# Substitutions at an Antibody Interface: A Guided Walk

## The starting design and how it sits

The target is phosphoribosylpyrophosphate synthetase from Fulvivirga, an enzyme that makes a precursor of nucleotides; the sequence shown may be only one domain. The binder is an antibody Fv, numbered sequentially along each chain shown. Structures and outcomes alike are computed, not measured: a change in binding here means a change in how a structure prediction model scores that variant's interface.

Target sequence: MSTHNLKPLSEVIDDLKKKGFDTDFIYRDGKLHAMNKDKSYNAEDITIKEEYRFEGDSDPADMSILYAIVTSDGEKGSVVDTYGAESDTDLEEFLGHARYEA

Starting design: VH: QVQLVQSGAEVKKPGSSVKVSCKASGGTFSKDTIGWVRQAPGQGLEWVGSVVFINLFPNYARKFQGRVTITADKSSNIAYMELTSLRFEDTAVYYCARAENSDDDDSGSSHPNGMDVWGQGTTVTVSS VL: QSALTQPPSASGSPGQSVTISCTGTYNGLQEYGYVSWYQQHAGKVPKLMIFEVSKRPSGVPDRFSGSKSGNTASLTVSGLQAEDEADYYCSSFIRLLYEWVFGGGTKLTVL

In silico complex, binder last:
């Protein structure tokens, strides 16, 4: 788990890009979609490598979690979940079925 | 060299629907995003939604979720925006715009750049 | 009520510099960072002037420059010319959501 308030999300994203985690993923309709590639994945195809947690300073309901992931076919990238009024509980349930590194 | 040509002006009644087309030509668009941006008379630019050509993945502004559908036809390089349940405040010029994806570089930054090519705009007037 | 706040107007005399600000909600621009600027002359389509905070597309003169500090992005137009009179919009691309947002626009008047 990454630290709160020590690095902005944009810096974490940039650090991940340097490690080859440069694919953006968006969850929709039961699958995780690699943006700008014609590929999508079930949760079983996903390994979560790291989680980074960020809070909005003005409203804790603005918390975000960025997941660094690797797919079974070797794509590396990230997906974000934003908490609060716009949180996506379907994404959380989906990722509950993914693999996690210890 | 890259051009976006939109369908012509529309006059619609409240409660009806409009579908605007945007044909892209003069380049390769497989990794590009087509965004839809509207401008009501005397007002600023407002993002409506977008579609990514490679996977036909649409994204919509929250304000329009449920009333807008954005699609694309890869074979013809045409993107479409359909807005339903039209209201008087939907009167605007609707632009399509291309955002080229950054090409592969050593950093792997694959994301849309700014919207560098714009269609001529389609005026949609909602009037009773 | 745009998530990006711009002053409604700005002005300068020919040859001077003007800076137009674009401020996001708390940490919004700092966290996502992909700011663009558009110029729109009356009755014309928008034109991309700056992308990725400070990059200029081919054909945009270097007297247009962009920067960002904290949660505020800035467009600086130096050596003002009469043809710079236009509306200017900032925009942010929110990468992991694939969403764009526009500021309310700034009318730049060249005196």
């Amino acid at each position: 788990m990454s630290t709160h308030n020590l690095k902005p999300l944009s810096e974490v994203i940039d650090d991940l890009k340097k490690k080859g985690f440069d694919t953006d993923f968006i969850y929709r309709d039961g699958k995780l979609h690699a943006m700008n590639k014609d590929k999508s994945y079930n949760a079983e195809d996903i390994t979560i490598k790291e989680e980074y947690r960020f809070e909005g300073d003005s409203d804790p309901a603005d918390m975000s979690i960025l997941y660094a992931i690797v797919t079974s076919d070797g794509e590396k990238g990230s997906v974000v979940d934003t908490y609060g009024a716009e949180s996506d509980t379907d994404l959380e349930e989906f990722l509950g079925h993914a693999r996690y590194e210890a | 060299q890259v051009q976006l040509v939109q369908s012509g002006a529309e006059v619609k009644k409240p409660g009806s629907s409009v579908k605007v087309s945007c044909k892209a030509s003069g380049g390769t668009f497989s990794k590009d995003t087509i965004g839809w941006v509207r401008q009501a008379p005397g007002q600023g630019l407002e993002w409506v939604g977008s579609v990514v050509f490679i996977n036909l993945f649409p994204n919509y502004a929250r304000k329009f979720q449920g009333r807008v559908t954005i699609t694309a036809d890869k074979s013809s390089n045409i993107a479409y925006m359909e807005l339903t349940s039209l209201r008087f405040e939907d009167t605007a010029v609707y632009y399509c715009a291309r955002a080229e994806n950054s090409d592969d570089d050593d950093s792997g930054s694959s994301h849309p750049n700014g919207m560098d090519v714009w269609g001529q705009g389609t005026t949609v007037t909602v009037s009773s | 009520q745009s998530a990006l706040t711009q002053p409604p107007s700005a002005s300068g005399s020919p040859g001077q510099s003007v800076t137009i600000s674009c401020t996001g909600t708390y940490n919004g621009l700092q966290e996502y960072g992909y700011v663009s600027w558009y110029q729109q002359h009356a009755g014309k389509v928008p034109k991309l002037m700056i992308f990725e905070v400070s990059k200029r597309p081919s054909g945009v003169p270097d007297r247009f420059s962009g920067s960002k500090s904290g949660n505020t992005a800035s467009l600086t137009v130096s050596g003002l010319q009469a043809e710079d009179e236009a509306d200017y919009y900032c925009s942010s691309f929110i990468r992991l959501l694939y969403e764009w947002v526009f500021g309310g626009g700034t009318k730049l008047t060249v005196l």

In the starting model, heavy-chain CDR-H2 covers much of the site. Its I54 lies against the target's N36 and K37, while F57 sits among the target's I26, R28, H33 and M35. In CDR-H3, heavy-chain N101 hydrogen-bonds to N36. On the other side, light-chain R95 forms a salt bridge with the target's D24, L96 touches I13, L66 and V80, and Y98 rests against I26 and M35. The site therefore mixes greasy and charged surface.

## Heavy-chain N101Y

Q: In CDR-H3, N101Y replaces a small polar side chain with a large aromatic one. How does the mutant compare with the starting design?

A: It is predicted to be beneficial and becomes the current lead. N101 hydrogen-bonds to the target's N36; Y101 lies against that residue instead. Light-chain Y98 loses its own hydrogen bond to N36, so the gain probably comes from the broader aromatic surface, not from extra hydrogen bonds.

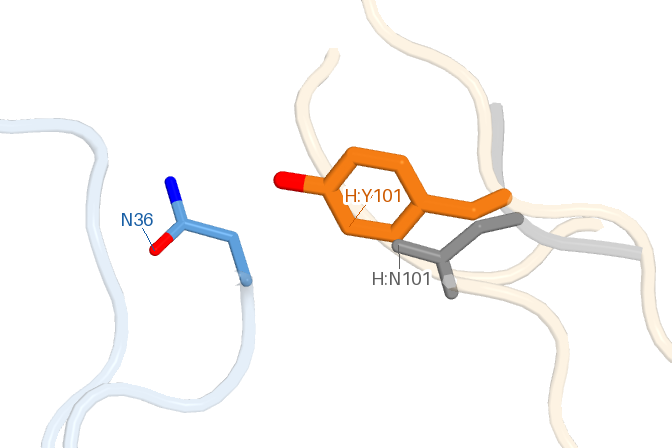
Heavy-chain N101Y, with the old side chain in gray, the new one in orange and the target's N36 in blue. Dashes in these pictures mark polar contacts in a single prediction; the description keeps to bonds found in a majority of the models.

## Heavy-chain G108R / light-chain L96T

Q: G108R puts a long, positive side chain in CDR-H3, and L96T makes a CDR-L3 residue smaller and more polar. What happens to the ranking?

A: The mutant ranks higher in the predictions, and both substitutions are carried forward. T96 keeps only V80 of the target residues L96 touches, losing L9, I13 and L66. R108 has no lasting contact. However, the pose shifts, and light-chain E31 and Y32 gain hydrogen bonds to the backbone of L9 and to S64. These may explain the gain, but neither substitution can be credited alone.

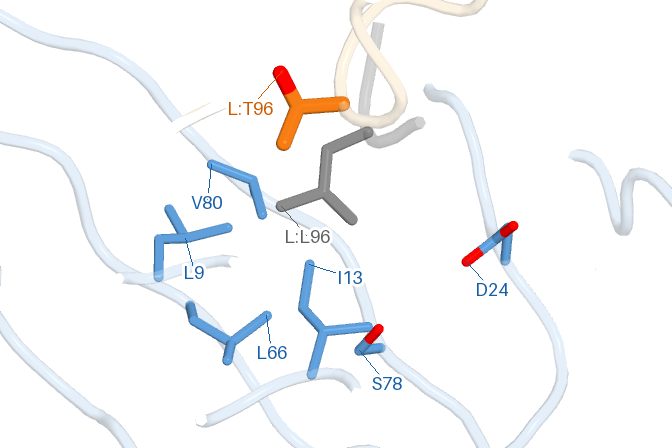
Light-chain L96T, with the target's L9, I13, D24, L66, S78 and V80.

## Heavy-chain I54L / light-chain Y26H

Q: I54L reshapes a greasy side chain in CDR-H2, and Y26H swaps one ring for another in CDR-L1. Is this a stronger or weaker binder?

A: It is expected to be a much weaker binder, so the current lead stays. L54 still lies against the target's N36 and K37, and H26, like Y26, only skims the target. Light-chain Y32 loses its hydrogen bond to S64, and Y98 loses contact with D24. These changes do not readily explain so large a drop.

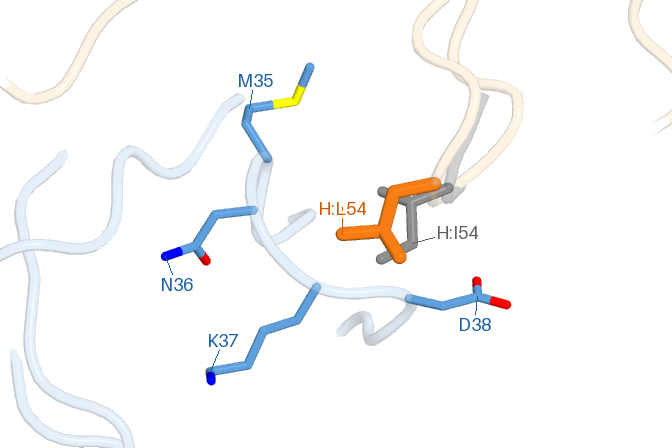
Heavy-chain I54L, with the target's M35, N36, K37 and D38.

## Heavy-chain F57L / S110W

Q: F57L removes an aromatic ring from CDR-H2 while S110W adds one to CDR-H3. Do the two balance?

A: No: the mutant is predicted to be deleterious, and the lead is unchanged. L57 keeps the target's R28, H33 and M35 but loses I26. S110 rests against K17, whereas W110 merely brushes D22, D24 and N36. Leucine's smaller surface may be part of the cause, but the pair cannot be separated.

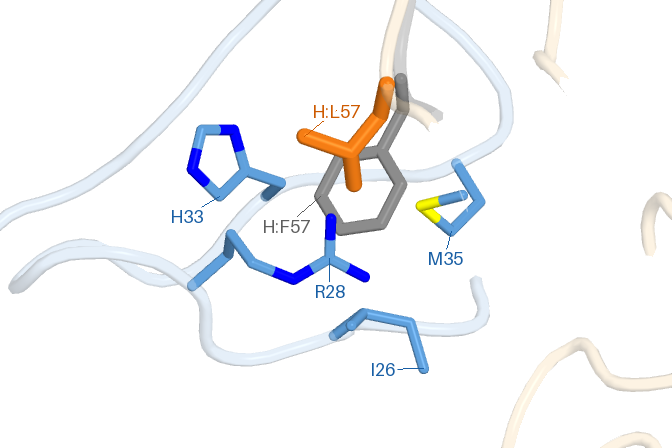
Heavy-chain F57L, with the target's I26, R28, H33 and M35.

## Heavy-chain V52E / Y101S

Q: V52E introduces a negative charge in CDR-H2, and Y101S shrinks the CDR-H3 tyrosine. Where does this mutant land?

A: It ranks far lower in the predictions and is not carried forward. E52 actually gains contact with the target's M35 and N36, including a hydrogen bond to the N36 backbone. S101 hydrogen-bonds to N36 but gives up the tyrosine's broad contact. That lost aromatic surface is a plausible cause, though E52 may also contribute.

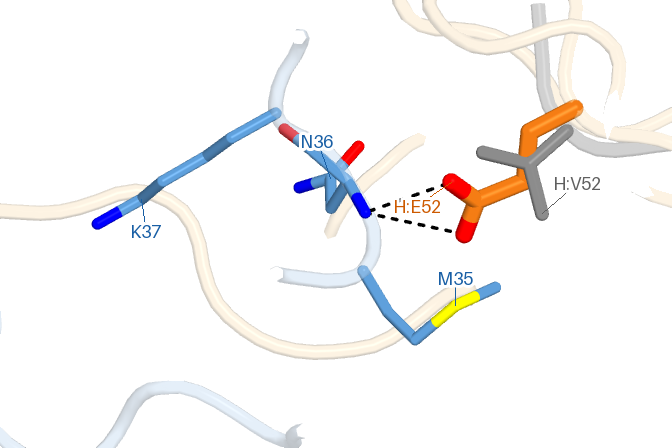
Heavy-chain V52E, with the target's M35, N36 and K37.

## Heavy-chain S110D / light-chain Y98H

Q: S110D adds a negative charge in CDR-H3, and Y98H exchanges a CDR-L3 tyrosine for histidine. What is the predicted effect?

A: Strongly deleterious; the current lead stands. D110 forms a salt bridge with the target's K17 but sits close to D22, which has the same charge. H98 keeps M35 while losing I26 and both the hydrogen bond to and contact with D24. Those losses may outweigh the new salt bridge, but the two effects remain tangled.

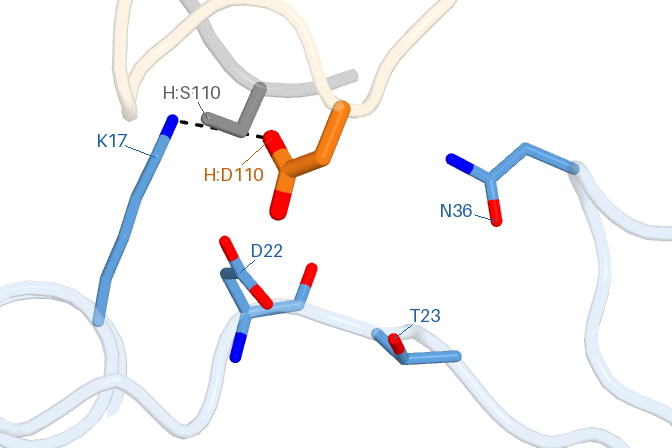
Heavy-chain S110D, with the target's K17, D22, T23 and N36.

## Heavy-chain I54V / P58E

Q: Both substitutions fall in CDR-H2: I54V trims a greasy side chain, and P58E adds a negative charge. Does the ranking move?

A: The mutant is predicted to be neutral, so the lead does not change. V54 still rests against the target's N36 and K37. E58 preserves P58's backbone hydrogen bond to R28 and adds a salt bridge with it. The smaller valine may offset that attraction, but this mutant cannot show it.

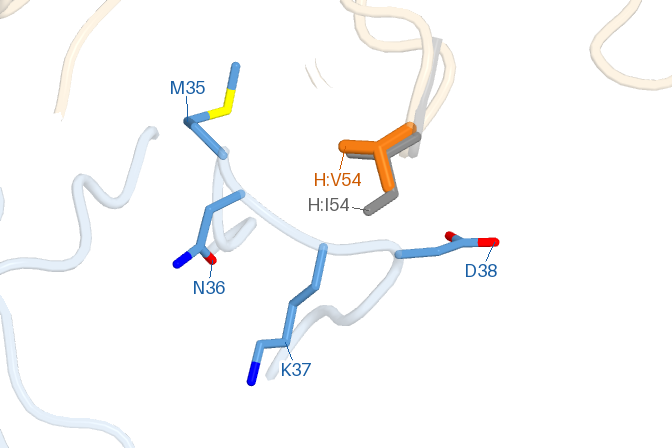
Heavy-chain I54V, with the target's M35, N36, K37 and D38.

## Heavy-chain P58D / S110P

Q: P58D places a shorter acid in CDR-H2, and S110P puts a compact, rigid residue in CDR-H3. How does the mutant fare?

A: It is expected to be a stronger binder, and both substitutions join the current lead. D58 keeps the backbone hydrogen bond to the target's R28 and adds a salt bridge. P110 touches K17 and D22. Nearby, D105 and R108 gain backbone hydrogen bonds to K17, and S109 reaches I13. The fuller CDR-H3 contact may matter most, since E58 forms the same salt bridge without a net gain, but the credit stays shared.

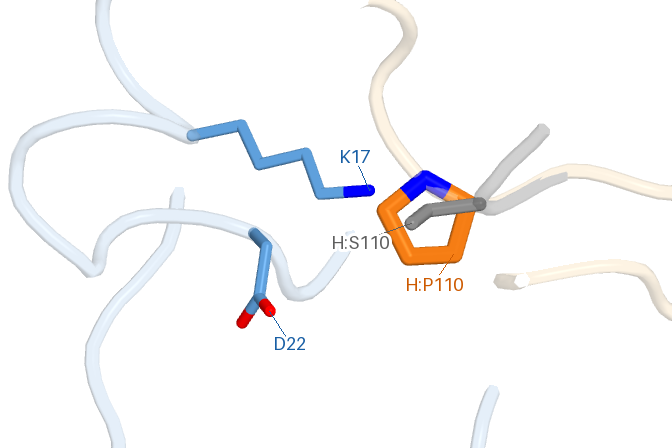
Heavy-chain S110P, with the target's K17 and D22.

## Heavy-chain S107D / light-chain I94L

Q: S107D adds a negative charge to CDR-H3, and I94L makes a subtle change of shape in CDR-L3. Is there a difference?

A: Essentially none: the mutant is predicted to be neutral, and the lead stays. D107 skims the target's D14, K17 and K18, where S107 grazes only D14. Neither I94 nor L94 has lasting contact. A backbone hydrogen bond to K17 passes from R108 to D106, and contact with K17 passes from P110 to S109, so gains and losses seem to cancel.

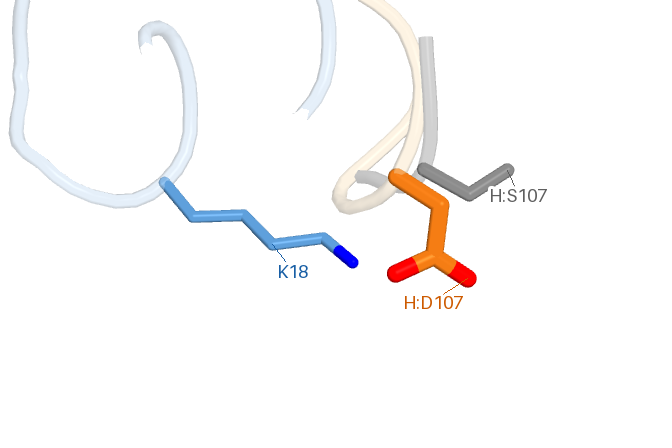
Heavy-chain S107D, with the target's K18.

## Light-chain L29D

Q: This single substitution in CDR-L1 turns a greasy side chain into a charged one. What follows?

A: The mutant ranks far lower in the predictions, and the lead is kept. Neither L29 nor D29 has lasting contact with the target, yet the binder takes a different pose. Direct contacts do not explain this; perhaps a charge in place of a greasy side chain disturbs the loop itself.

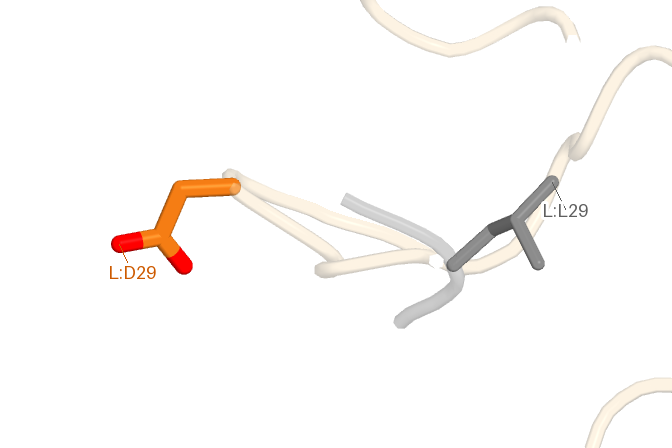
Light-chain L29D, with the old binder laid onto the new pose and no target residue close enough to be drawn.

## Light-chain E31D / L97F

Q: E31D shortens an acid in CDR-L1, and L97F enlarges a greasy side chain in CDR-L3. Is the mutant better, worse or level?

A: Level: it is predicted to be neutral, and the lead remains. E31 rests against the target's L9 and shares a backbone-to-backbone hydrogen bond with S10; D31 only skims L9. F97 grazes I26, just as L97 does. Light-chain N27 gains contact with G56 and D57, which may compensate.

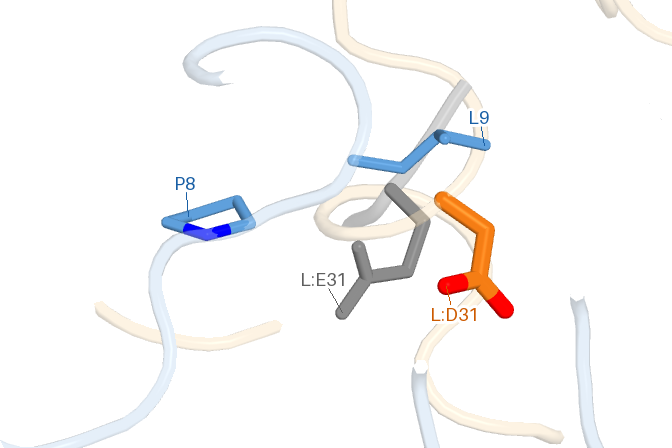
Light-chain E31D, with the target's P8 and L9.

## Heavy-chain Y101K / light-chain E31K

Q: Two lysines arrive, one in CDR-H3 and one in CDR-L1. How does the pair rank?

A: Lower in the predictions, so neither is carried forward. K31 gains much: contact with the target's D62 and hydrogen bonds to S64 and to the backbone of A61 and D62. K101, however, has no lasting contact, and D105 and R108 lose their backbone hydrogen bonds to K17. Losing the aromatic surface at 101 plausibly outweighs the gains at 31.

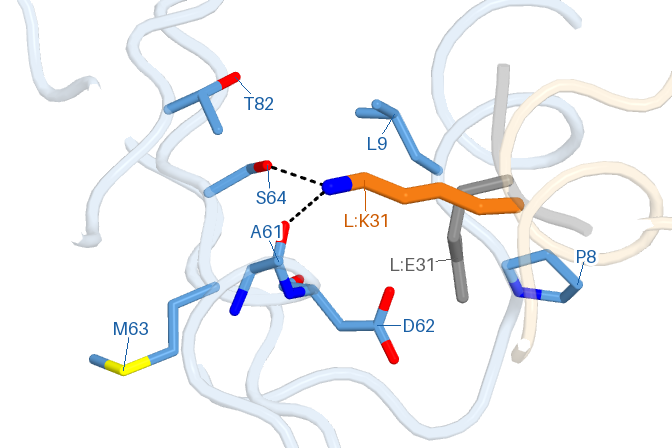
Light-chain E31K, with the target's P8, L9, A61, D62, M63, S64 and T82.

## Heavy-chain S107D

Q: What does S107D do on its own, with light-chain I94 left in place?

A: It is again predicted to be neutral, and the lead holds. D107 skims the target's D14, K17 and K18, and the backbone hydrogen bond to K17 again moves from R108 to D106. Attraction to the lysines may be offset by repulsion from D14.

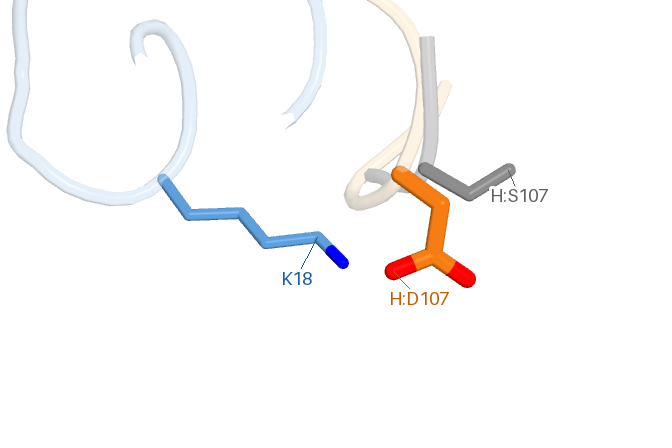
Heavy-chain S107D, with the target's K18.

## Heavy-chain N55K / F57L

Q: In CDR-H2, N55K adds a long positive side chain and F57L removes a ring. What becomes of the mutant?

A: It is predicted to be strongly deleterious, leaving the lead as it is. In the lead, N55 hydrogen-bonds to the backbone of the target's A34, and F57 sits among I26, R28, H33 and M35. The mutant's modelled placement is too uncertain for its contacts to be read, so the cause, and each substitution's share, stays open.

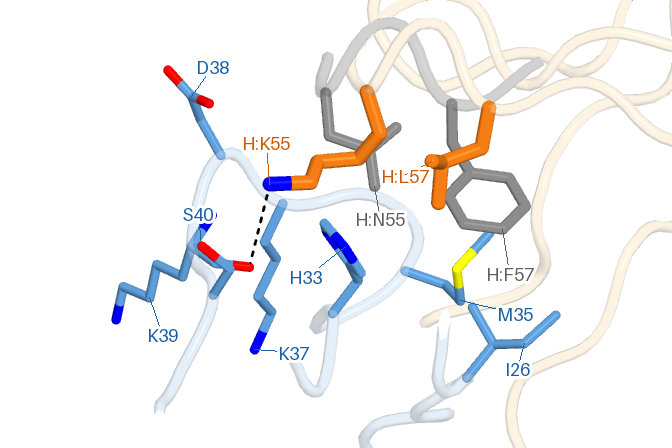
Heavy-chain N55K and F57L, with the target's I26, H33, M35, K37, D38, K39 and S40.

## Light-chain L97A

Q: L97A cuts a CDR-L3 side chain down to a stub. Does the lead depend on it?

A: Apparently not: the mutant is predicted to be neutral, and the lead is unchanged. L97 and A97 both just graze the target's I26, so there is little contact to lose.

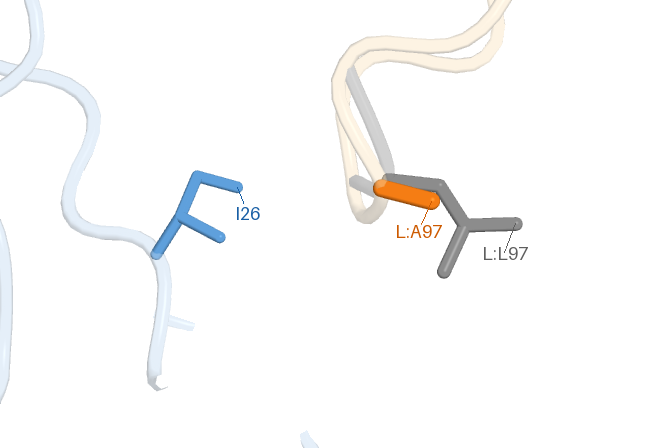
Light-chain L97A, with the target's I26.

## The best design

The best design carries heavy-chain N101Y, P58D, G108R and S110P with light-chain L96T. It is predicted to be a far stronger binder than the starting design, with a confidently modelled interface.

Final design: VH: QVQLVQSGAEVKKPGSSVKVSCKASGGTFSKDTIGWVRQAPGQGLEWVGSVVFINLFDNYARKFQGRVTITADKSSNIAYMELTSLRFEDTAVYYCARAEYSDDDDSRSPHPNGMDVWGQGTTVTVSS VL: QSALTQPPSASGSPGQSVTISCTGTYNGLQEYGYVSWYQQHAGKVPKLMIFEVSKRPSGVPDRFSGSKSGNTASLTVSGLQAEDEADYYCSSFIRTLYEWVFGGGTKLTVL

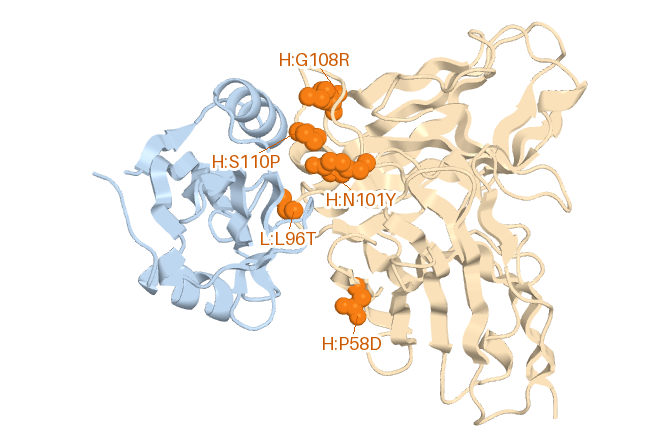
The whole final complex, with the target in pale blue, the binder in pale orange and the side chains that differ from the start as orange spheres.

## What this target wants from a binder

The predictions favor an aromatic residue at heavy-chain 101, against the target's N36. Tyrosine gains there on its own, while serine and lysine rank lower, each alongside another substitution. They also favor keeping heavy-chain F57 among I26, R28, H33 and M35: leucine ranks lower both times, though never alone. Light-chain Y98 serves D24, I26 and M35, and histidine looks poorer there, again in a pair.

Heavy-chain 54 calls for a greasy side chain against N36 and K37. Valine appears tolerable, while leucine comes with a large, unexplained drop in a pair. An acid at heavy-chain 58 suits the positive R28, although only aspartate, paired with S110P, accompanies a gain. At heavy-chain 110, compact proline looks better than tryptophan or aspartate beside K17 and D22, but every test there is paired.

Charge pairs complete the modelled interface: light-chain R95 with D24, heavy-chain R108 with D14, and heavy-chain K74 with D38. None is tested by removal.

Heavy-chain 107 and light-chain 97 tolerate change but offer little return. The clearest thing to avoid is a charge at light-chain 29, which is predicted to be strongly deleterious by itself. More broadly, a new salt bridge or hydrogen bond does not guarantee a better prediction, especially when aromatic contact is lost in the same mutant.